# A minibinder for the Mu phage major head subunit

This site on the Mu phage major head subunit poses a mixed chemical problem. An exposed strand edge offers backbone hydrogen bonds, while the helices beside it intersperse hydrophobic side chains with carboxylates. A partner has to cover the nonpolar surface and also compensate the polar groups it strips of water.

Target sequence: MAAINAAVLQALRTMVRSEFQNALTKTEPLYLKIASVVPSNTKSNTYGWLGSMPTMREWIGARVINSIKEHGYSITNRTFETTIGICRDDVEDEVIGTYKPMVQALAQEGEEFPDDLVFELLADGFSTLCYDGQNFFDTDHPVNEKHDGTGDNVSVANMALDAAYTGEPWFLLDTTRPLKPVIFQERRKLDLNTLFNPTDPAVWTNNEFQFGTDMRCEAGFGFWQMAFANKRALNADNLWDTIEKMKAFKRDGGKKLKIRPSLLVVPSSLEQAATKLLTRELIDENGTTVENELKGKVELLVVPQL

Starting binder sequence: MKYVEDGIDIDIDLDKLTLRLKTPDARILLRYKVVEEDIERQLRIFRINAKKTIRIMKRFAKALKKKKESS

A model of the two together, with the target as the first chain:
């Protein structure tokens, strides 16, 4: 034990754990604004927690809930791992403190990882299937004329496209219900593991102390009725059109869902336009100064990952 | 693919979604489990986080060099 003793090893372990925890508490991820965190103990059990929400069955209708059950709509957890090795000689030279910023940065990266997972999923909503077999953002979601599903299906769009638009998509979401438009399924939260004992194989085999993190999680889409995507200019007319179309969404049988658009999600490239739409006191309307009716109408979320 | 940048050995395997960074003083392994049904989104997320992780190692290597020079 001449090079490494219990006190040095304990100091290293304490520093790593302390700096990891400090970085976690300082990090404020964005994904929680659009995603509901759902625990998972099986690969495919998304249906189980939906079945425990009787108000959801009343709200969206039995056909949708039964379809999710029967067709096995599920979210499969993924594995994400990071391992850091510190040269054993560096510990003996008392440069442990130089690893502190590395530990902090990697902990922050791990805590922000769900943002990447959730917002990359949102951006892929035009090509990613949801429970009804359509893409999450699509023009032909089936809604039945009869509450029991025995009537004709009517196609309903939760997206709008202008072929001349070359900018980035922007989204309007209803995040006011217990289930948000995105599901973040979490089997195992970000966790820190250390291999610092002299008897650990990595220590005596590789001449290094190791610590690492891992997560078991995945993002998936919930109900398409809670979201509307736009590939068209972000302006007052198009935002009002989006609000009105979302509020008009119906369940099977023609009853309105009472959607409450609450969150405007934009990439950084649209931040200024979105801010103007939602914060200006006065606007020009046909040469007349009037109050801005969109001021404060919805919350703004600017997402750098988009 | 393997290369060296700013004194860091970098090994990126896009088929296995692994990043291995190595200097004389430290190494980092970043690894995602491959899910073939969703590879394009996984690749985008992996590339983003690989870039962040390389940046972290570069900052560490620079900081350690300064610490050793001041000794």
């Amino acid at each position: 034990m001449a090079a490494i003793n219990a006190a040095v090893l304990q100091a290293l372990r304490t520093m790593v754990r302390s700096e990891f925890q400090n970085a976690l508490t300082k990090t404020e991820p964005l994904y929680l604004k659009i995603a509901s965190v759902v625990p998972s103990n099986t690969k495919s059990n998304t249906y189980g927690w939906l079945g425990s929400m009787p108000t959801m069955r009343e709200w969206i209708g039995a056909r949708v809930i039964n379809s999710i059950k029967e067709h096995g709509y599920s979210i499969t957890n993924r594995t994400f791992e990071t391992t850091i090795g510190i040269c054993r000689d560096d510990v003996e030279d008392e440069v442990i403190g130089t690893y502190k910023p590395m530990v902090q940065a990697l902990a922050q990266e791990g805590e922000e990882f769900p943002d990447d997972l959730v917002f990359e999923l949102l951006a892929d909503g035009f090509s990613t299937l949801c429970y009804d077999g359509q893409n999450f953002f699509d023009t032909d979601h089936p809604v039945n004329e009869k509450h029991d599903g025995t009537g004709d299906n009517v196609s309903v769009a939760n997206m709008a496209l202008d072929a001349a638009y070359t900018g980035e998509p922007w989204f309007l979401l209803d995040t006011t219900r217990p289930l948000k438009p995105v599901i973040f399924q979490e089997r195992r939260k970000l966790d820190l593991n250390t291999l610092f004992n002299p008897t650990d194989p990595a220590v005596w085999t590789n001449n290094e102390f190791q610590f690492g993190t891992d997560m078991r999680c995945e993002a998936g889409f919930g109900f398409w009725q809670m979201a509307f995507a736009n590939k068209r200019a972000l302006n007052a007319d198009n935002l009002w059109d989006t609000i009105e179309k979302m509020k008009a969404f119906k369940r099977d049988g023609g009853k309105k869902l009472k959607i409450r658009p609450s969150l405007l999600v934009v990439p950084s490239s649209l931040e200024q336009a979105a801010t103007k739409l939602l914060t200006r006191e006065l606007i020009d309307e046909n040469g007349t100064t009037v109050e801005n009716e969109l001021k404060g109408k919805v919350e703004l979320l600017v997402v750098p990952q988009l | 693919m393997k290369y060296v940048e700013d004194g860091i050995d970098i090994d990126i395997d896009l088929d296995k979604l692994t990043l291995r960074l190595k200097t004389p003083d430290a190494r980092i392994l970043l690894r995602y489990k491959v899910v073939e049904e969703d590879i394009e989104r996984q690749l985008r997320i992996f590339r983003i986080n690989a870039k962040k992780t390389i940046r972290i190692m570069k900052r560490f290597a620079k900081a350690l060099k300064k610490k050793k020079e001041s000794s």

The 71-residue binder pairs its fourth strand and adjoining loops with target residues T79 to C87, and lays its helix across the target's helices. All structures and effects described here come from computation, and none has been confirmed by experiment. Each round makes replacements in the current lead, which at first is the starting design.

Round 1. The L30T change is predicted to be neutral for binding. On the binder's pairing strand, L30 only grazes target E81 and T82. Threonine adds a hydrogen bond to target T82, but a hydroxyl must give up water to make such a bond, which may explain the lack of net gain. Leucine stays.

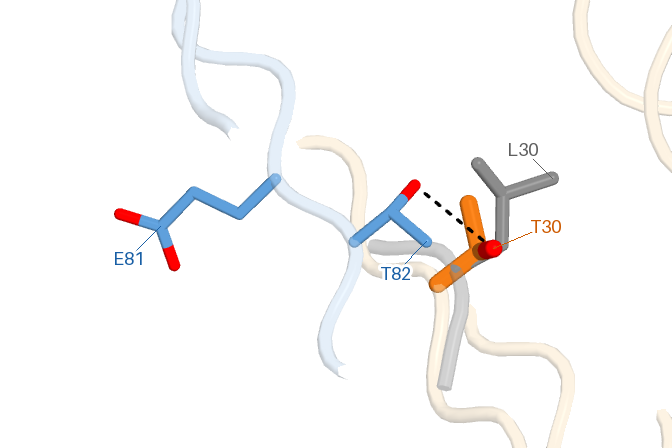
L30T beside target E81 and T82, with the old side chain in gray, the new one in orange and target residues in blue. These views use one predicted model apiece and draw its polar contacts as dashes; a bond that most other predictions lack is treated as absent in the text.

Round 2. R41N is computed to be unfavorable for binding. From the binder's helix, R41 lies against target E120 and L121, hydrogen bonds to the backbone of L117 and forms a salt bridge with E218. The variant cannot be placed reliably on the target, but a short, neutral asparagine presumably lacks the reach and charge for that job. Arginine is kept.

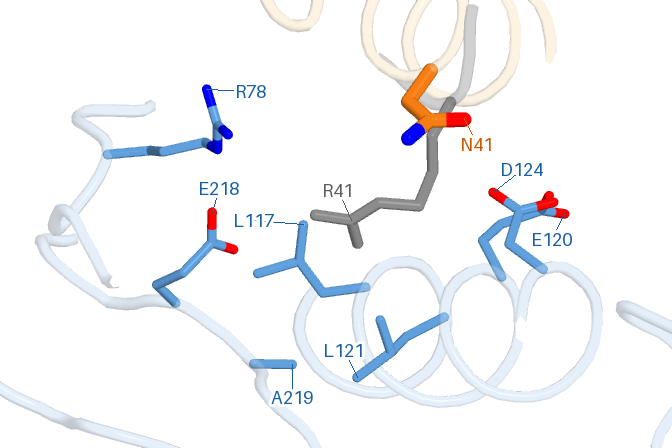
R41N among target R78, L117, E120, L121 and E218.

Round 3. With P24V + R41W + R44Y, this binder is expected to grip the target far worse. Binder P24 sits in a loop at the fringe of target C87, while the two helix arginines form salt bridges with target E218, E120 and D124. No dependable binding mode emerges. Removing two cations from an acidic patch is a plausible cause, although the three effects cannot be separated, and none of the replacements is retained.

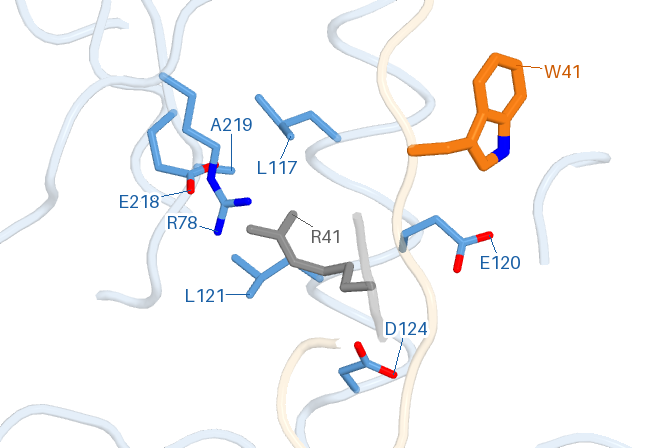
R41W overlaid on the current lead's pose, near target R78, E120, L121, D124 and E218.

Round 4. Q42Y appears strongly detrimental to predicted binding. Q42, on the binder's helix, rests against target R78, which also pairs with binder D38. The variant's placement is uncertain, so it is only an inference that a rigid ring crowds this polar junction. Glutamine stays.

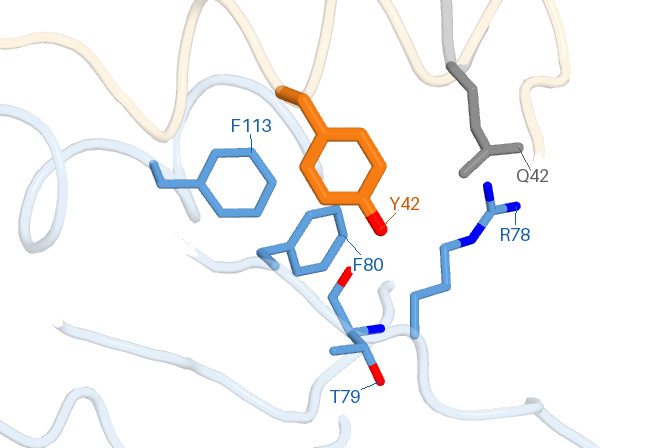
Q42Y overlaid on the current lead's pose, with target R78, T79, F80 and F113.

Round 5. The Q42W variant probably binds much less strongly, according to the prediction. A still larger ring replaces the glutamine beside target R78, and again no reliable complex results. Aromatic rings can stack on arginine, but these two rounds suggest that this position prefers something slimmer and more flexible. The starting design remains the current lead.

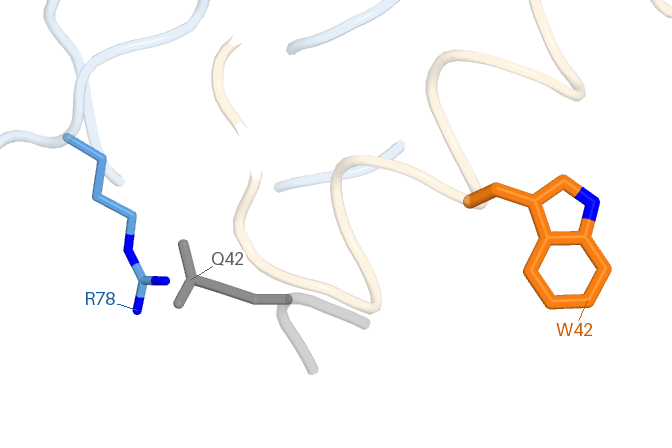
Q42W overlaid on the current lead's pose, next to target R78.

Round 6. I45V yields a binder modelled as tighter than the current lead. At this helix position, valine touches the same target residues as isoleucine: F113, D116, L117 and E120. Nearby, binder N49 gains contact with target F113, and binder D38 loses both its packing against target R78 and a close approach to the like-charged target E218. One less carbon may let the helix settle more comfortably. I45V is carried forward.

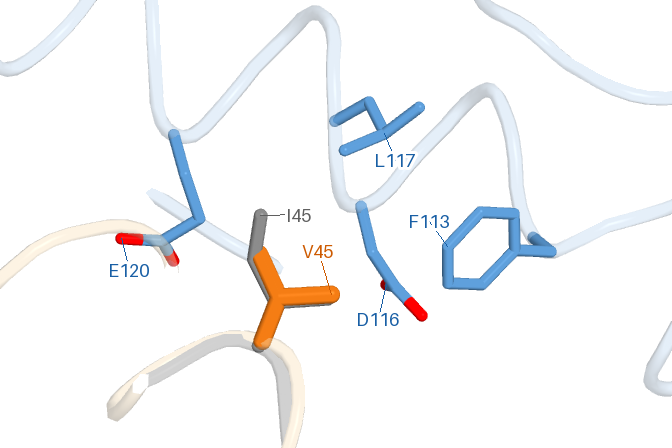
I45V facing target F113, D116, L117 and E120.

Round 7. The L64M change is predicted to help binding. Near the end of the binder's helix, leucine contacts target V95 and T98, whereas methionine contacts T98 and Y99. Binder D25 gains a backbone hydrogen bond to target Y99 and binder K67 bonds to the backbone of target E94, while binder F60 loses touch with target T98. A flexible thioether plausibly suits the tyrosine ring better than a branched chain does. L64M joins the current lead.

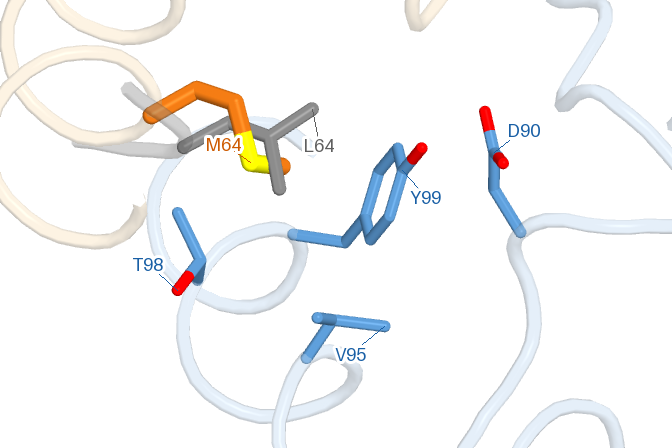
L64M near target D90, V95, T98 and Y99.

Round 8. I28L is computed to be highly unfavorable for binding. On the binder's strand, isoleucine touches target L106, and leucine adds T82 and I84, while binder N49 loses its hydrogen bond to target D116. These contacts do not explain so large a drop. One possibility is that beta-branched isoleucine holds the strand in shape better. It is retained.

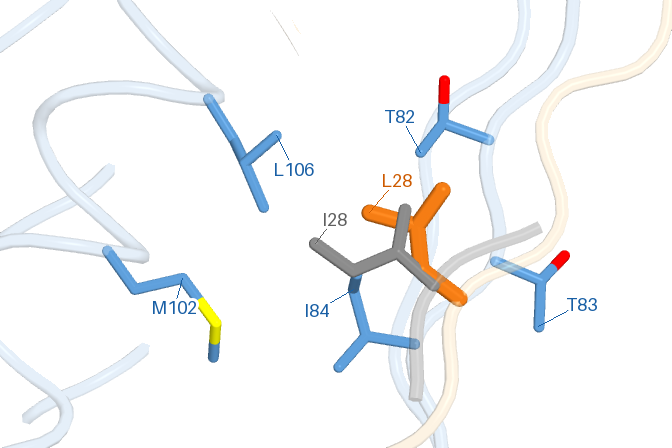
I28L among target T82, T83, I84, M102 and L106.

Round 9. With K52R, this binder is expected to grip the target far worse. The lysine, on the binder's helix, lies along target E109 and pairs with D116. Arginine keeps that salt bridge and adds one to target E112, but gives up the packing with E109. Binder T53 also loses its hydrogen bond to target E109, and binder N49 its contact with target F113. The broader guanidinium may disturb the seating of the helix, so equal charge need not mean equal fit. Lysine stays.

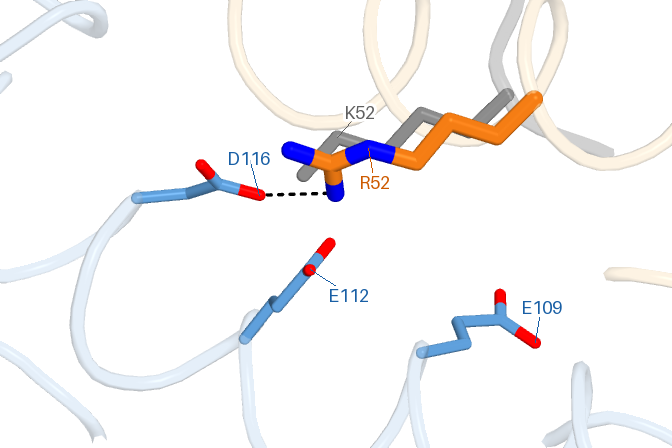
K52R with target E109, E112 and D116.

Round 10. V34D + E36D + T53I appears severely detrimental to modelled binding. Binder loop residues V34 and E36 have no lasting target contacts, while T53 on the helix hydrogen bonds to target E109. Isoleucine cannot make that bond, and the aspartates could alter the loop, but without a trustworthy pose the cause remains open. All three are set aside.

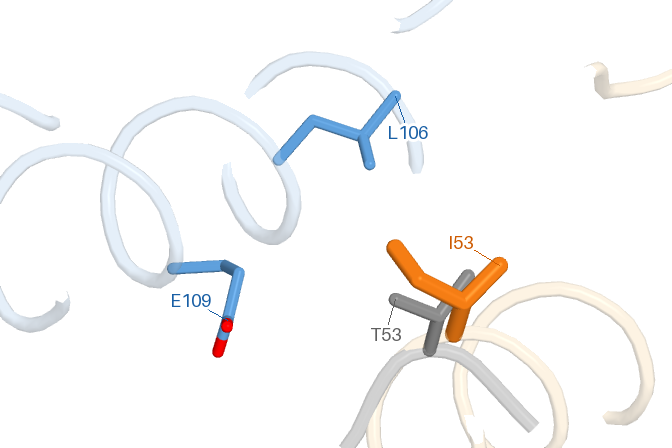
T53I beside target L106 and E109.

Round 11. The R27K + Y32L + V45L variant is predicted to bind less strongly. On the binder's strand, K27 keeps the backbone pairing with target G85 and the salt bridge to E208, but loses arginine's packing against that glutamate. Binder L32 still touches target F80 and F113, whereas binder L45 no longer meets F113. Poorer packing at any of these positions could contribute, and the current lead is unchanged.

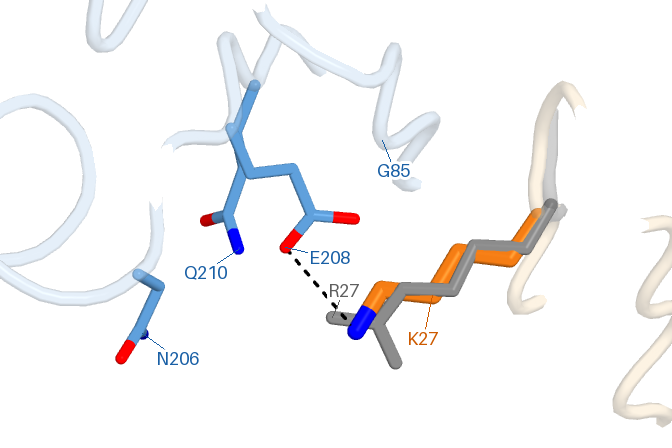
R27K near target G85, N206, E208 and Q210.

Round 12. Y32R gives a binder computed to be looser than the current lead. Like the strand's tyrosine, arginine contacts target F80 and F113, and it adds a hydrogen bond to the backbone of E81. That bond may not repay the cost of replacing an aromatic ring with a charge beside two phenylalanines. Tyrosine is kept.

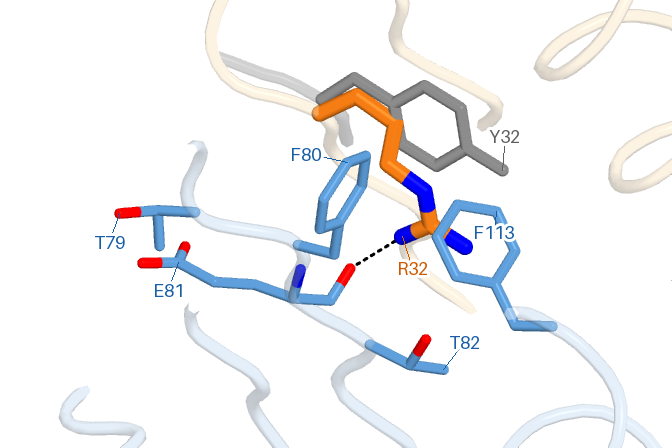
Y32R among target T79, F80, E81, T82 and F113.

Round 13. The D25E + T53H + K67F change is predicted to help binding. In the binder's loop, E25 avoids aspartate's close approach to target D90, keeps the backbone bond to Y99 and restores backbone pairing with C87. On the helix, H53 gives up the bond to target E109 and only brushes T82 and L106, while binder F67 trades a hydrogen bond for packing against target E94 and V95. Binder K52 gains a salt bridge to target E109, and binder N49 loses its bond to target D116. Less repulsion and more nonpolar contact are plausible reasons, but no single replacement can be credited. All three are carried forward.

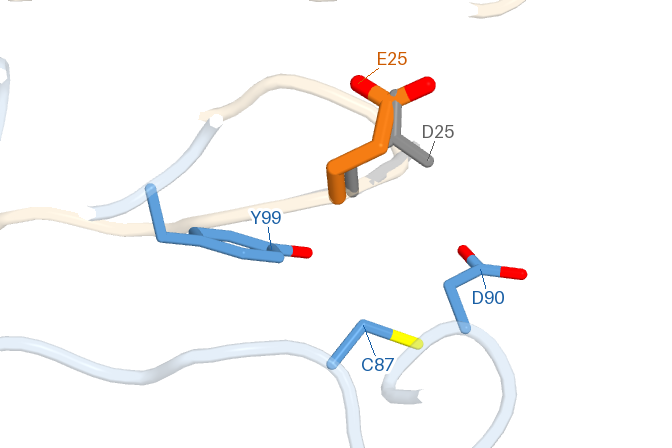
D25E with target C87, D90 and Y99.

Round 14. N49E is modelled as neutral for binding. On the binder's helix, asparagine now makes only glancing contact with target F113. Glutamate packs against that ring but brings its charge near target E109 and D116, and the two effects may cancel. Asparagine stays.

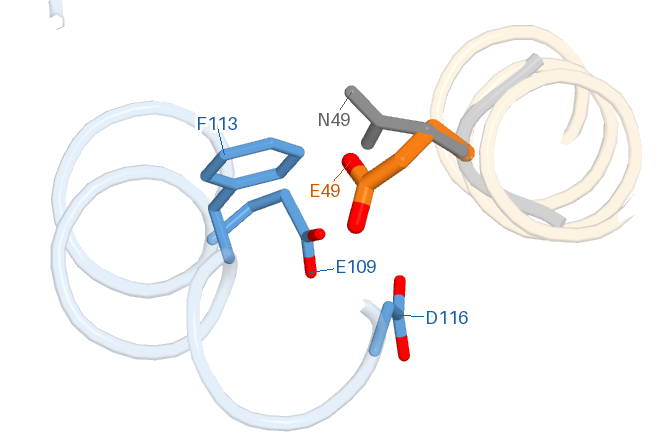
N49E near target E109, F113 and D116.

Round 15. With P24F, this binder is expected to grip the target far worse. The proline only skims target C87 and D90, and the variant has no reliable placement, so contacts offer little explanation. Proline may instead shape the binder loop leading into the pairing strand, a reading also compatible with round 3. It is retained.

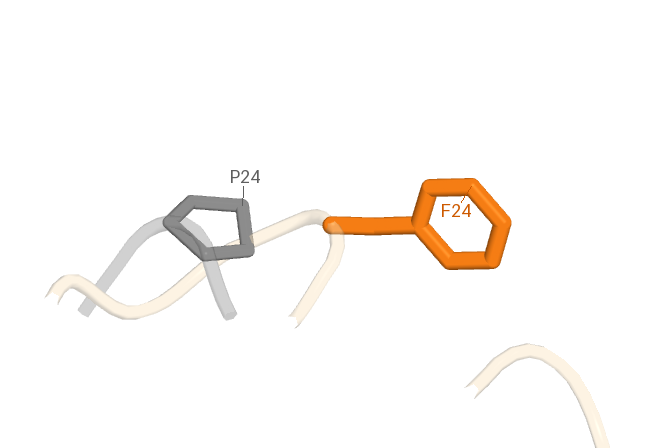
P24F overlaid on the current lead's pose, with no target residue near enough to be drawn.

The best design overall is the lead from round 13, which carries D25E + I45V + T53H + L64M + K67F. It is predicted to bind far better than the starting design, with a confidently modelled interface.

Final binder sequence: MKYVEDGIDIDIDLDKLTLRLKTPEARILLRYKVVEEDIERQLRVFRINAKKHIRIMKRFAKAMKKFKESS

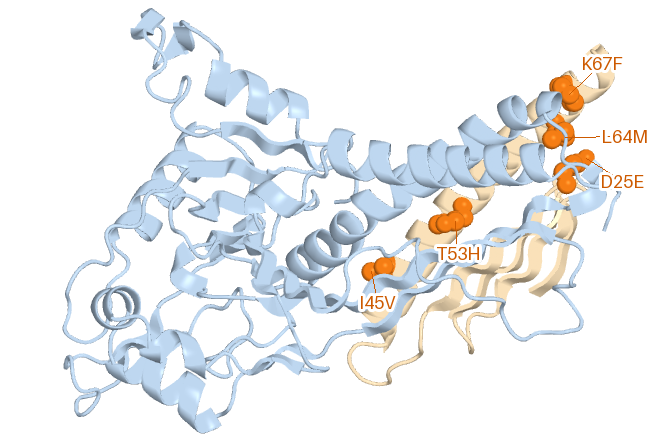
The final complex, with the target in pale blue, the binder in pale orange and side chains that differ from the start as orange spheres.

The predictions favor a binder whose positions 25, 27, 29, 31 and 33 pair their backbones with the target's strand edge, supported by salt bridges from binder R27 and R31 to target E208 and E81. Along this segment they prefer proline at 24, isoleucine at 28, and tyrosine at 32 against target F80 and F113.

On the binder's helix, they favor cations facing the target's acids: R41 toward E218, R44 toward E120 and D124, and K52 toward E109 and D116. A compact valine suits binder position 45, and glutamine suits 42. Farther along, binder I56, F60, M64 and F67 give hydrophobic cover to the target from E94 to L106, although F67, like E25 and H53, is supported only in combination.

The predictions argue against aromatic bulk at binder positions 24 and 42, a short neutral residue at 41, leucine at 28, and arginine at 32 or 52. At this site, they suggest, an extra hydrogen bond or salt bridge counts for little unless the side chain also fits.